A methionine, flanked by two phenylalanines in a helix, stood out at this site on the XisI protein of Cyanophyceae. Nearby lay a loop with two acidic residues. The binder was a nanobody, and every structure and binding outcome described here came from computer prediction, not measurement.

Target sequence: MDKVDKYGEIIQKVIQEYAGDRYTRKDVDRELIFDTKNHHYQIVNVGWEGDRRVYGCVLHFDIKGEKIWLQYNGTEIDFAEELVKAGVAHQDIVISFHSPFMRQFTEYSIG

Starting nanobody: EVQLVESGGGLVQPGGSLTLSCAASGFTVSKSLMAWYRQAPGKKRELVAGILSDDNKGYMDSVKGRFTISRDNAKNSVYLQMNSLRAEDTAVYYCARIILSIKYNYEYDHWGQGTLVTVSS

Structure prediction before any mutation:
Amino acid sequence: MDKVDKYGEIIQKVIQEYAGDRYTRKDVDRELIFDTKNHHYQIVNVGWEGDRRVYGCVLHFDIKGEKIWLQYNGTEIDFAEELVKAGVAHQDIVISFHSPFMRQFTEYSIG
Amino acid sequence: EVQLVESGGGLVQPGGSLTLSCAASGFTVSKSLMAWYRQAPGKKRELVAGILSDDNKGYMDSVKGRFTISRDNAKNSVYLQMNSLRAEDTAVYYCARIILSIKYNYEYDHWGQGTLVTVSS
């Protein structure tokens, strides 16, 4: 299995384990958006709380080259470390929301 | 309560040297990402140097080889040794605690009052 295809499967599994099967009664759907060809993976909340529109990204991963870019983390879970636990090398993870200067202070890839 | 107090700024000639000090209270510098940044009048703040708990250090390109960040864990203090100073190094220098976040670039910062460094020809 190609490294990129393996990482794509890991991302999908990590997202699915987070999302689970549980639904809420808040009229908000949790949509899993997987582009397995171009390697864009998201969870998006879509719905309503009363008269208030709910629309927003919960998680966003991309694969660029042979590295996983954690583009957005709207949760309290350290998803970079969840990828490591699932078998992704630290050097294949870019925490995109850390500036390039700040990335040098982690075990993750600068880019 | 968290406090950062910078000192050691002053007037210096080009090519000269200064040592900036940052005394911290309310937290432990040895467990934090500590940094120096600077701001000249009318310019954006720029991150100059950083030091992590394992003594891993980073510098902006224009100061590499001239500036050295260090800390003294017993004094709960961080230092910036500035050598070969140039006019473009003139700025207010601030010490900061940087907390990398699992969600943001910075989850939480603290900044000192700053210390002025003037390099005049």

Numbering is sequential along each chain, not by an antibody scheme. Each round mutated the parent sequence, meaning the best design so far.

## Round 1: I98->T + L100->I + Y106->F

All three original CDR3 residues rested against target M102. Predicted binding was reduced, and the variant had no reliable pose. The hydrophobic cover over the methionine may have been disturbed, though no single mutation could be blamed.

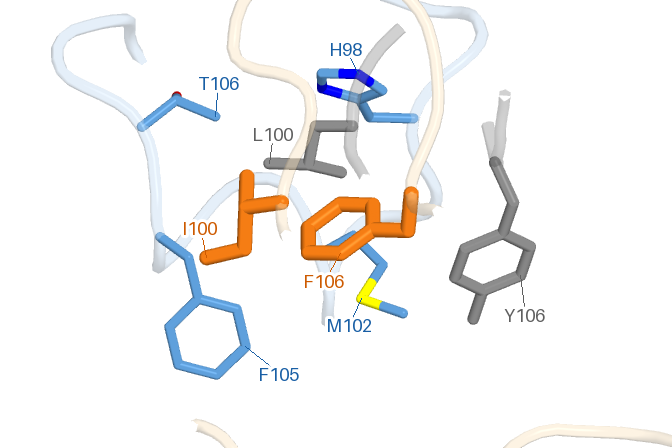
L100->I and Y106->F near target H98, M102 and F105, with old side chains gray, new ones orange and target residues blue. In every panel, a dashed line is a polar contact in that particular model; some don't hold up in repeat predictions, and the text doesn't count them.

## Round 2: S101->N + K103->N

In CDR3, the S101 backbone hydrogen-bonded to target H98, while K103 lay along target G74 and T75 and formed a salt bridge with E76. The pair reduced predicted binding. No dependable complex emerged, possibly because asparagine offered the acidic loop no opposite charge.

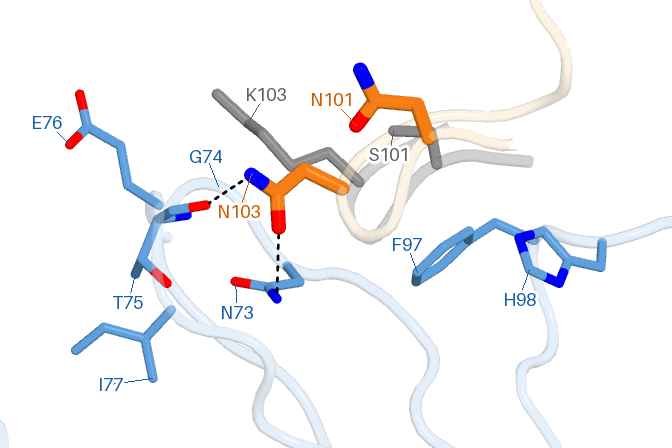
S101->N and K103->N beside target G74, T75, E76 and H98.

## Round 3: L33->R + I102->R

L33 in CDR1 touched target F105. I102 in CDR3 contacted target E76, I77 and D78, and its backbone bonded to N73. Predicted binding was reduced, leaving the pose uncertain. Despite the nearby acids, either arginine may have been too long or polar for its place.

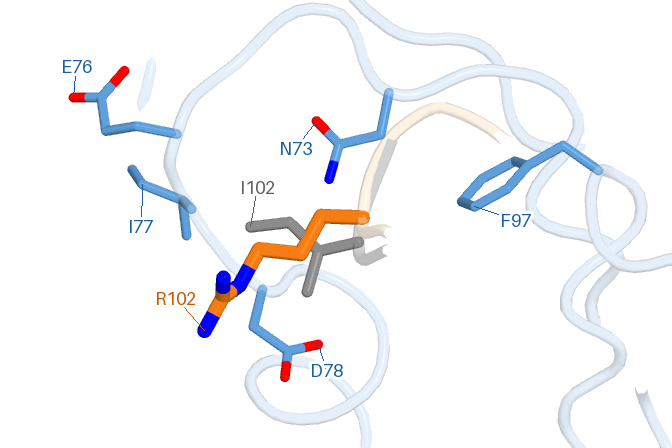
I102->R beside target N73, E76, I77 and D78.

## Round 4: K103->H

This mutation replaced only the CDR3 lysine paired with target E76. It reduced predicted binding, and the nanobody could not be placed with confidence. Histidine, shorter and mostly neutral, probably matched neither the reach nor the charge of lysine.

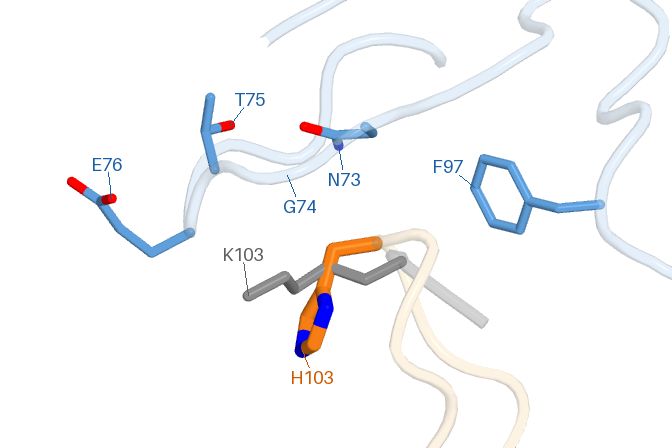
K103->H next to target G74, T75 and E76.

## Round 5: I102->Q + K103->N

These CDR3 neighbours had together covered the target loop from G74 to D78. The result was reduced predicted binding, with no trustworthy contacts to inspect. Losing a hydrophobic side chain, a positive charge or both could account for it.

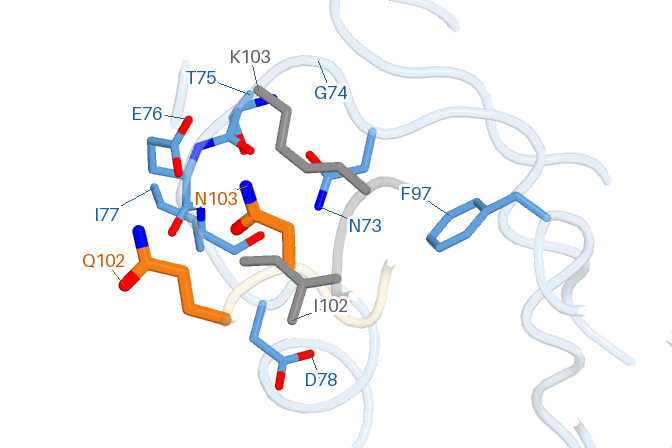
I102->Q and K103->N, laid onto the parent's pose, along target N73 to D78.

## Round 6: Y59->R + L100->D + S101->R

Y59 in CDR2 grazed target F101, while L100 and S101 in CDR3 met target M102 and H98, respectively. Predicted binding was reduced, and no clear pose formed. Placing aspartate against methionine was one plausible cost, since burying an unpaired charge is unfavourable.

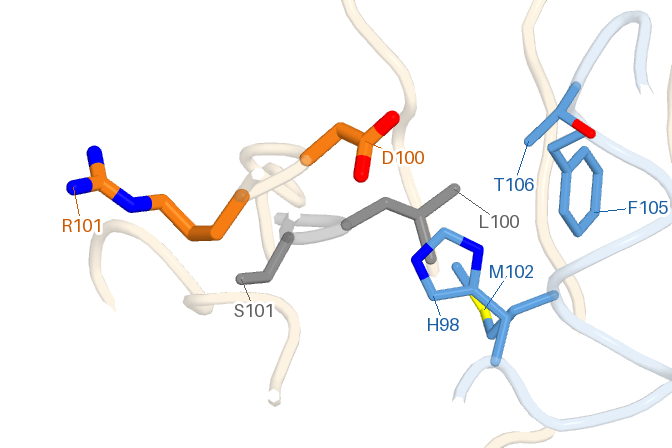
L100->D and S101->R near target H98, M102 and F105.

## Round 7: G58->Y + Y104->M

G58 in CDR2 lightly touched target F101, Q104 and F105, and Y104 in CDR3 brushed target F97 and H98. These mutations reduced predicted binding. Without a reliable pose the cause stayed open, but tyrosine may have been too bulky for the glycine's position.

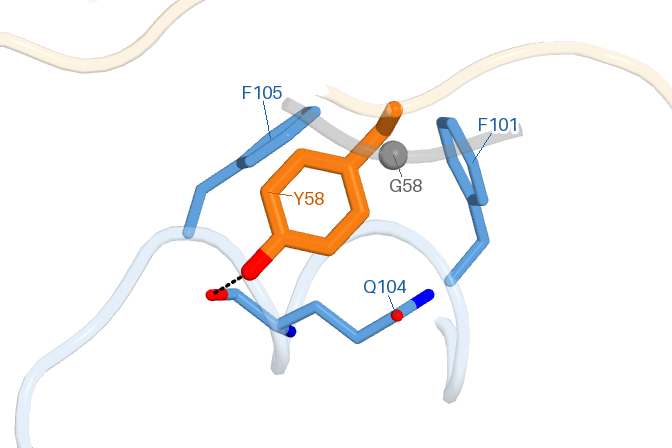
G58->Y facing target F101, Q104 and F105.

## Round 8: I102->T

The CDR3 isoleucine lying against target E76, I77 and D78 was replaced alone. Predicted binding was reduced, with no settled pose. The starting design, still the parent sequence, may have depended on that nonpolar packing.

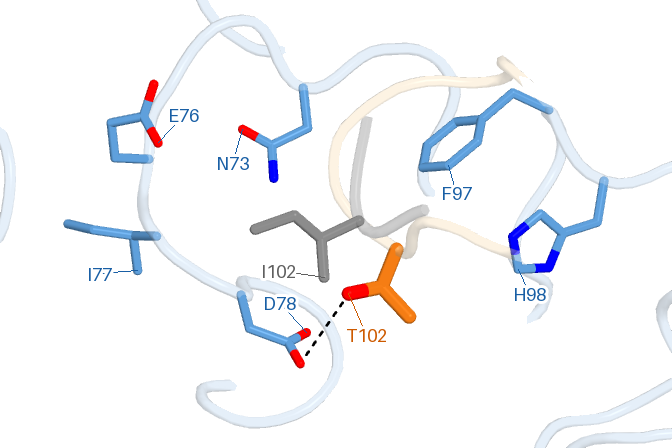
I102->T near target N73, E76, I77 and D78.

## Round 9: L52->N + N56->V

In CDR2, L52 leaned on target F105, and N56 skimmed target Q104 and F105. Predicted binding was improved, and both mutations entered the parent sequence. N52 kept the F105 contact and added a hydrogen bond to that residue's backbone, while V56 remained peripheral. The new bond was the likelier explanation, although neither mutation was tried alone.

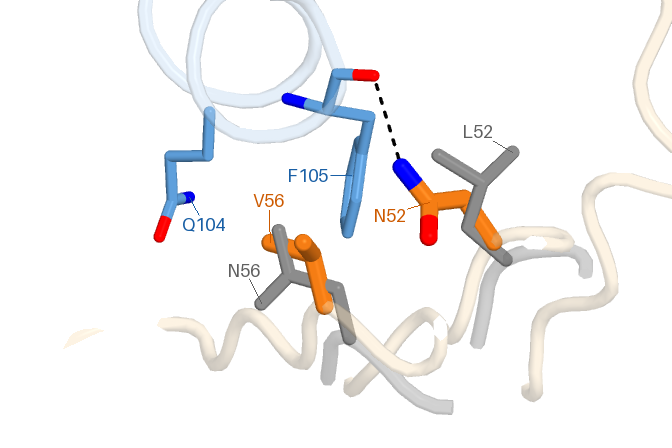
L52->N and N56->V beside target Q104 and F105.

## Round 10: I102->T

In the new parent sequence, I102 still contacted target N73, E76, I77 and D78. This time predicted binding was essentially unchanged, and the mutation was not kept. T102 retained the backbone bond to target N73, hydrogen-bonded to D78 and touched I95. Binder K103 moved from target G74 and T75 onto E76 and I77, losing its salt bridge. Gains and losses may have balanced, with the altered CDR2 perhaps making threonine tolerable.

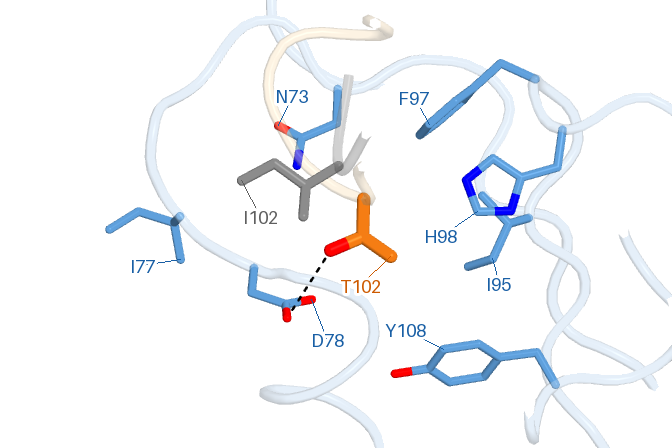
I102->T among target N73, D78 and I95.

## Round 11: D54->K + G58->A + Y104->R

In CDR2, D54 had no stable contact and G58 only grazed the target helix. Y104 in CDR3 brushed target F97 and H98. Together the mutations improved predicted binding and were carried forward. K54 formed a salt bridge with target E107, A58 nestled against target F101, Q104 and F105, and R104 remained marginal. The charge pair may have helped, as may a methyl group filling a gap too small for tyrosine.

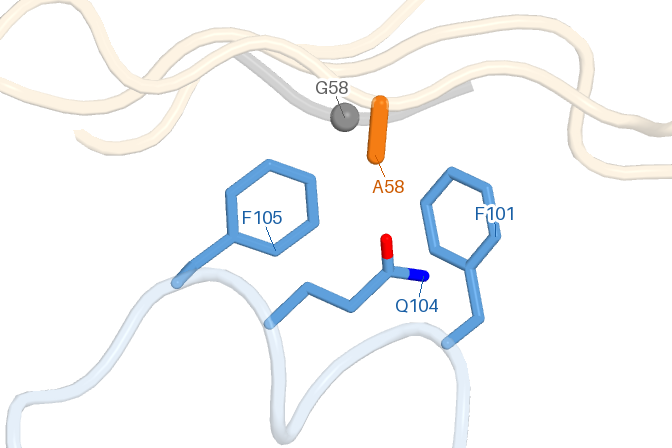
G58->A facing target F101, Q104 and F105.

## Round 12: N105->D

N105 in CDR3 lay against target H98 and hydrogen-bonded to the backbones of target F97 and S99. Predicted binding was about the same, so the parent sequence stood. Aspartate reproduced these contacts, suggesting that shape mattered more than charge here.

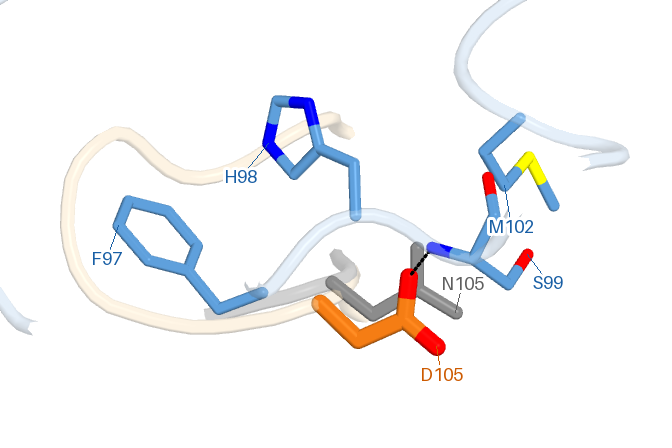
N105->D beside target F97, H98 and S99.

## Round 13: L33->D + N105->D

The same CDR3 mutation was combined with replacement of the CDR1 leucine that touched target F105. Predicted binding was reduced. D33 made no lasting contact, although D105 gained contacts with target S99 and M102, and the binder's R104 backbone bonded to target H98. Because N105->D alone had been neutral, the loss of leucine against the aromatic ring was the probable cause.

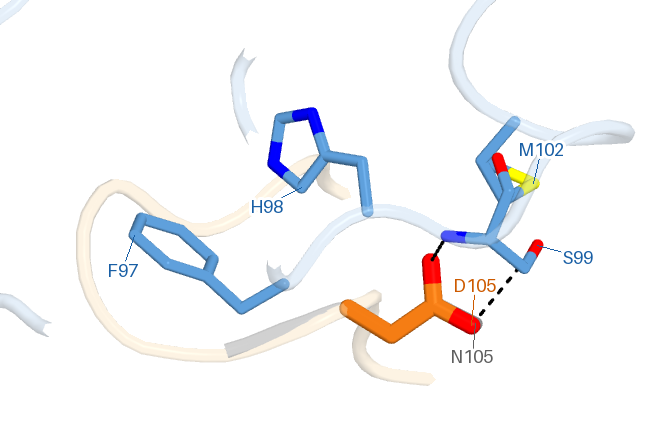
N105->D with target F97, H98, S99 and M102.

## Round 14: V56->F + K103->I + R104->I

V56 in CDR2 skimmed target Q104 and F105. In CDR3, K103 met target G74, T75 and E76, while R104 grazed target F97 and H98. Predicted binding was greatly reduced. F56 pressed against target Q104 and F105, I103 against N73 and E76, and I104 against Y72 and F97, with a backbone bond to N73. However, the E76 salt bridge disappeared, binder I102 left target E76 and I77, and binder N105 lost its backbone bond to target F97. Added hydrophobic contact apparently could not offset lost charge and a disturbed CDR3.

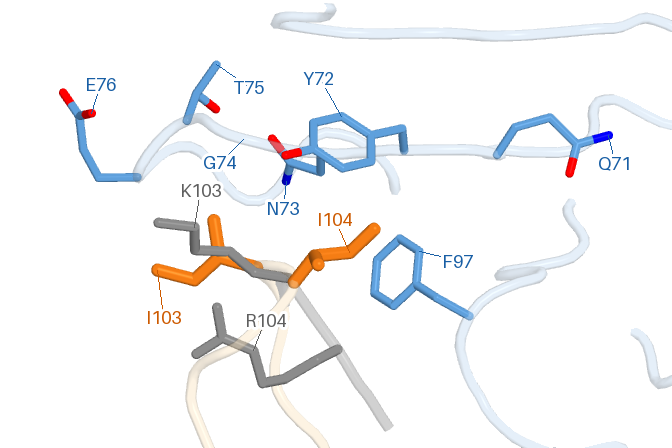
K103->I and R104->I near target Y72, N73, E76 and F97.

## Round 15: Y106->G

Y106 in CDR3, originally against target M102, no longer had a consistent contact. Its replacement improved predicted binding and was kept. The G106 backbone hydrogen-bonded to target H98. Binder I102 shifted from target E76 and I77 to A80, I95 and Y108, and binder A58 lost target Q104. Removing the ring, or adding glycine's flexibility, probably let the loop settle differently.

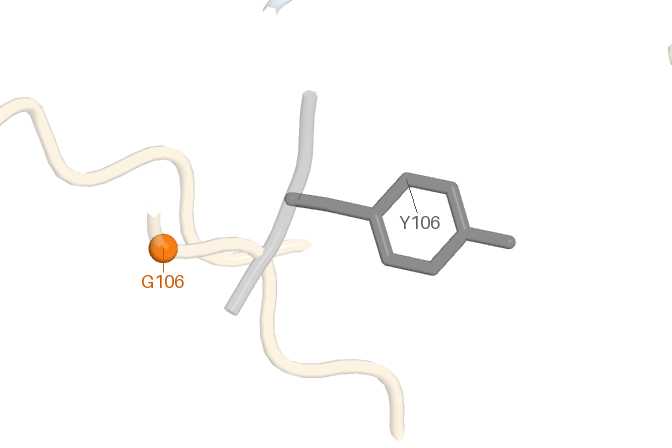
Y106->G, with the old binder laid onto the new pose and no target residue close enough to draw.

## Round 16: I102->T + E107->I + D109->H

Within CDR3, I102 contacted target N73, D78, A80, I95 and Y108, E107 just reached target M102, and D109 had no steady partner. Predicted binding was improved, and all three mutations were retained. T102 hydrogen-bonded to target D78 and kept N73, A80 and I95, though not Y108. I107 packed against target M102, while H109 stayed out of contact. The new hydrogen bond, the extra cover over methionine or both may have contributed.

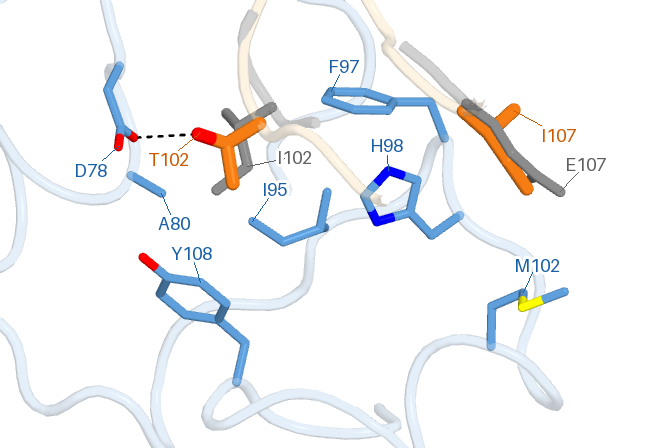
I102->T and E107->I among target D78, A80, I95 and M102.

## The resulting design

The best design overall came from round 16, with predicted binding greatly improved over the start and a confidently modelled interface. It carried L52->N + D54->K + N56->V + G58->A + I102->T + Y104->R + Y106->G + E107->I + D109->H.

Final sequence: EVQLVESGGGLVQPGGSLTLSCAASGFTVSKSLMAWYRQAPGKKRELVAGINSKDVKAYMDSVKGRFTISRDNAKNSVYLQMNSLRAEDTAVYYCARIILSTKRNGIYHHWGQGTLVTVSS

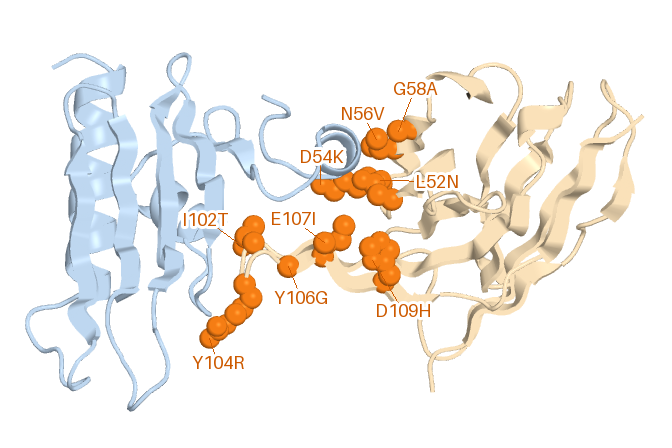
The whole final complex, with the target pale blue, the binder pale orange and side chains that differ from the start as orange spheres.

## What the predictions favoured

At the target helix, the predictions favoured hydrophobic cover over F101, M102 and F105, supplied by binder L33, L47, V56, A58, I98, L100 and I107. A small side chain suited binder position 58, and asparagine at 52 could reach the target backbone.

At the acidic loop, they favoured positive side chains at binder positions 103 and 104. In the final model R104 held the salt bridge to target E76, with K103 against E76 and D78, whereas binder K54 had lost its earlier bridge. CDR3 backbone bonds secured target N73 and H98, with glycine preferred at binder position 106. Position 105 accepted asparagine or aspartate, and position 102 took isoleucine or, only in later backgrounds, threonine.

Changes to avoid, judged mostly from combined mutations, were charge at binder positions 33 or 100, bulk at 58, arginine or glutamine at 102, and loss of the lysine at 103.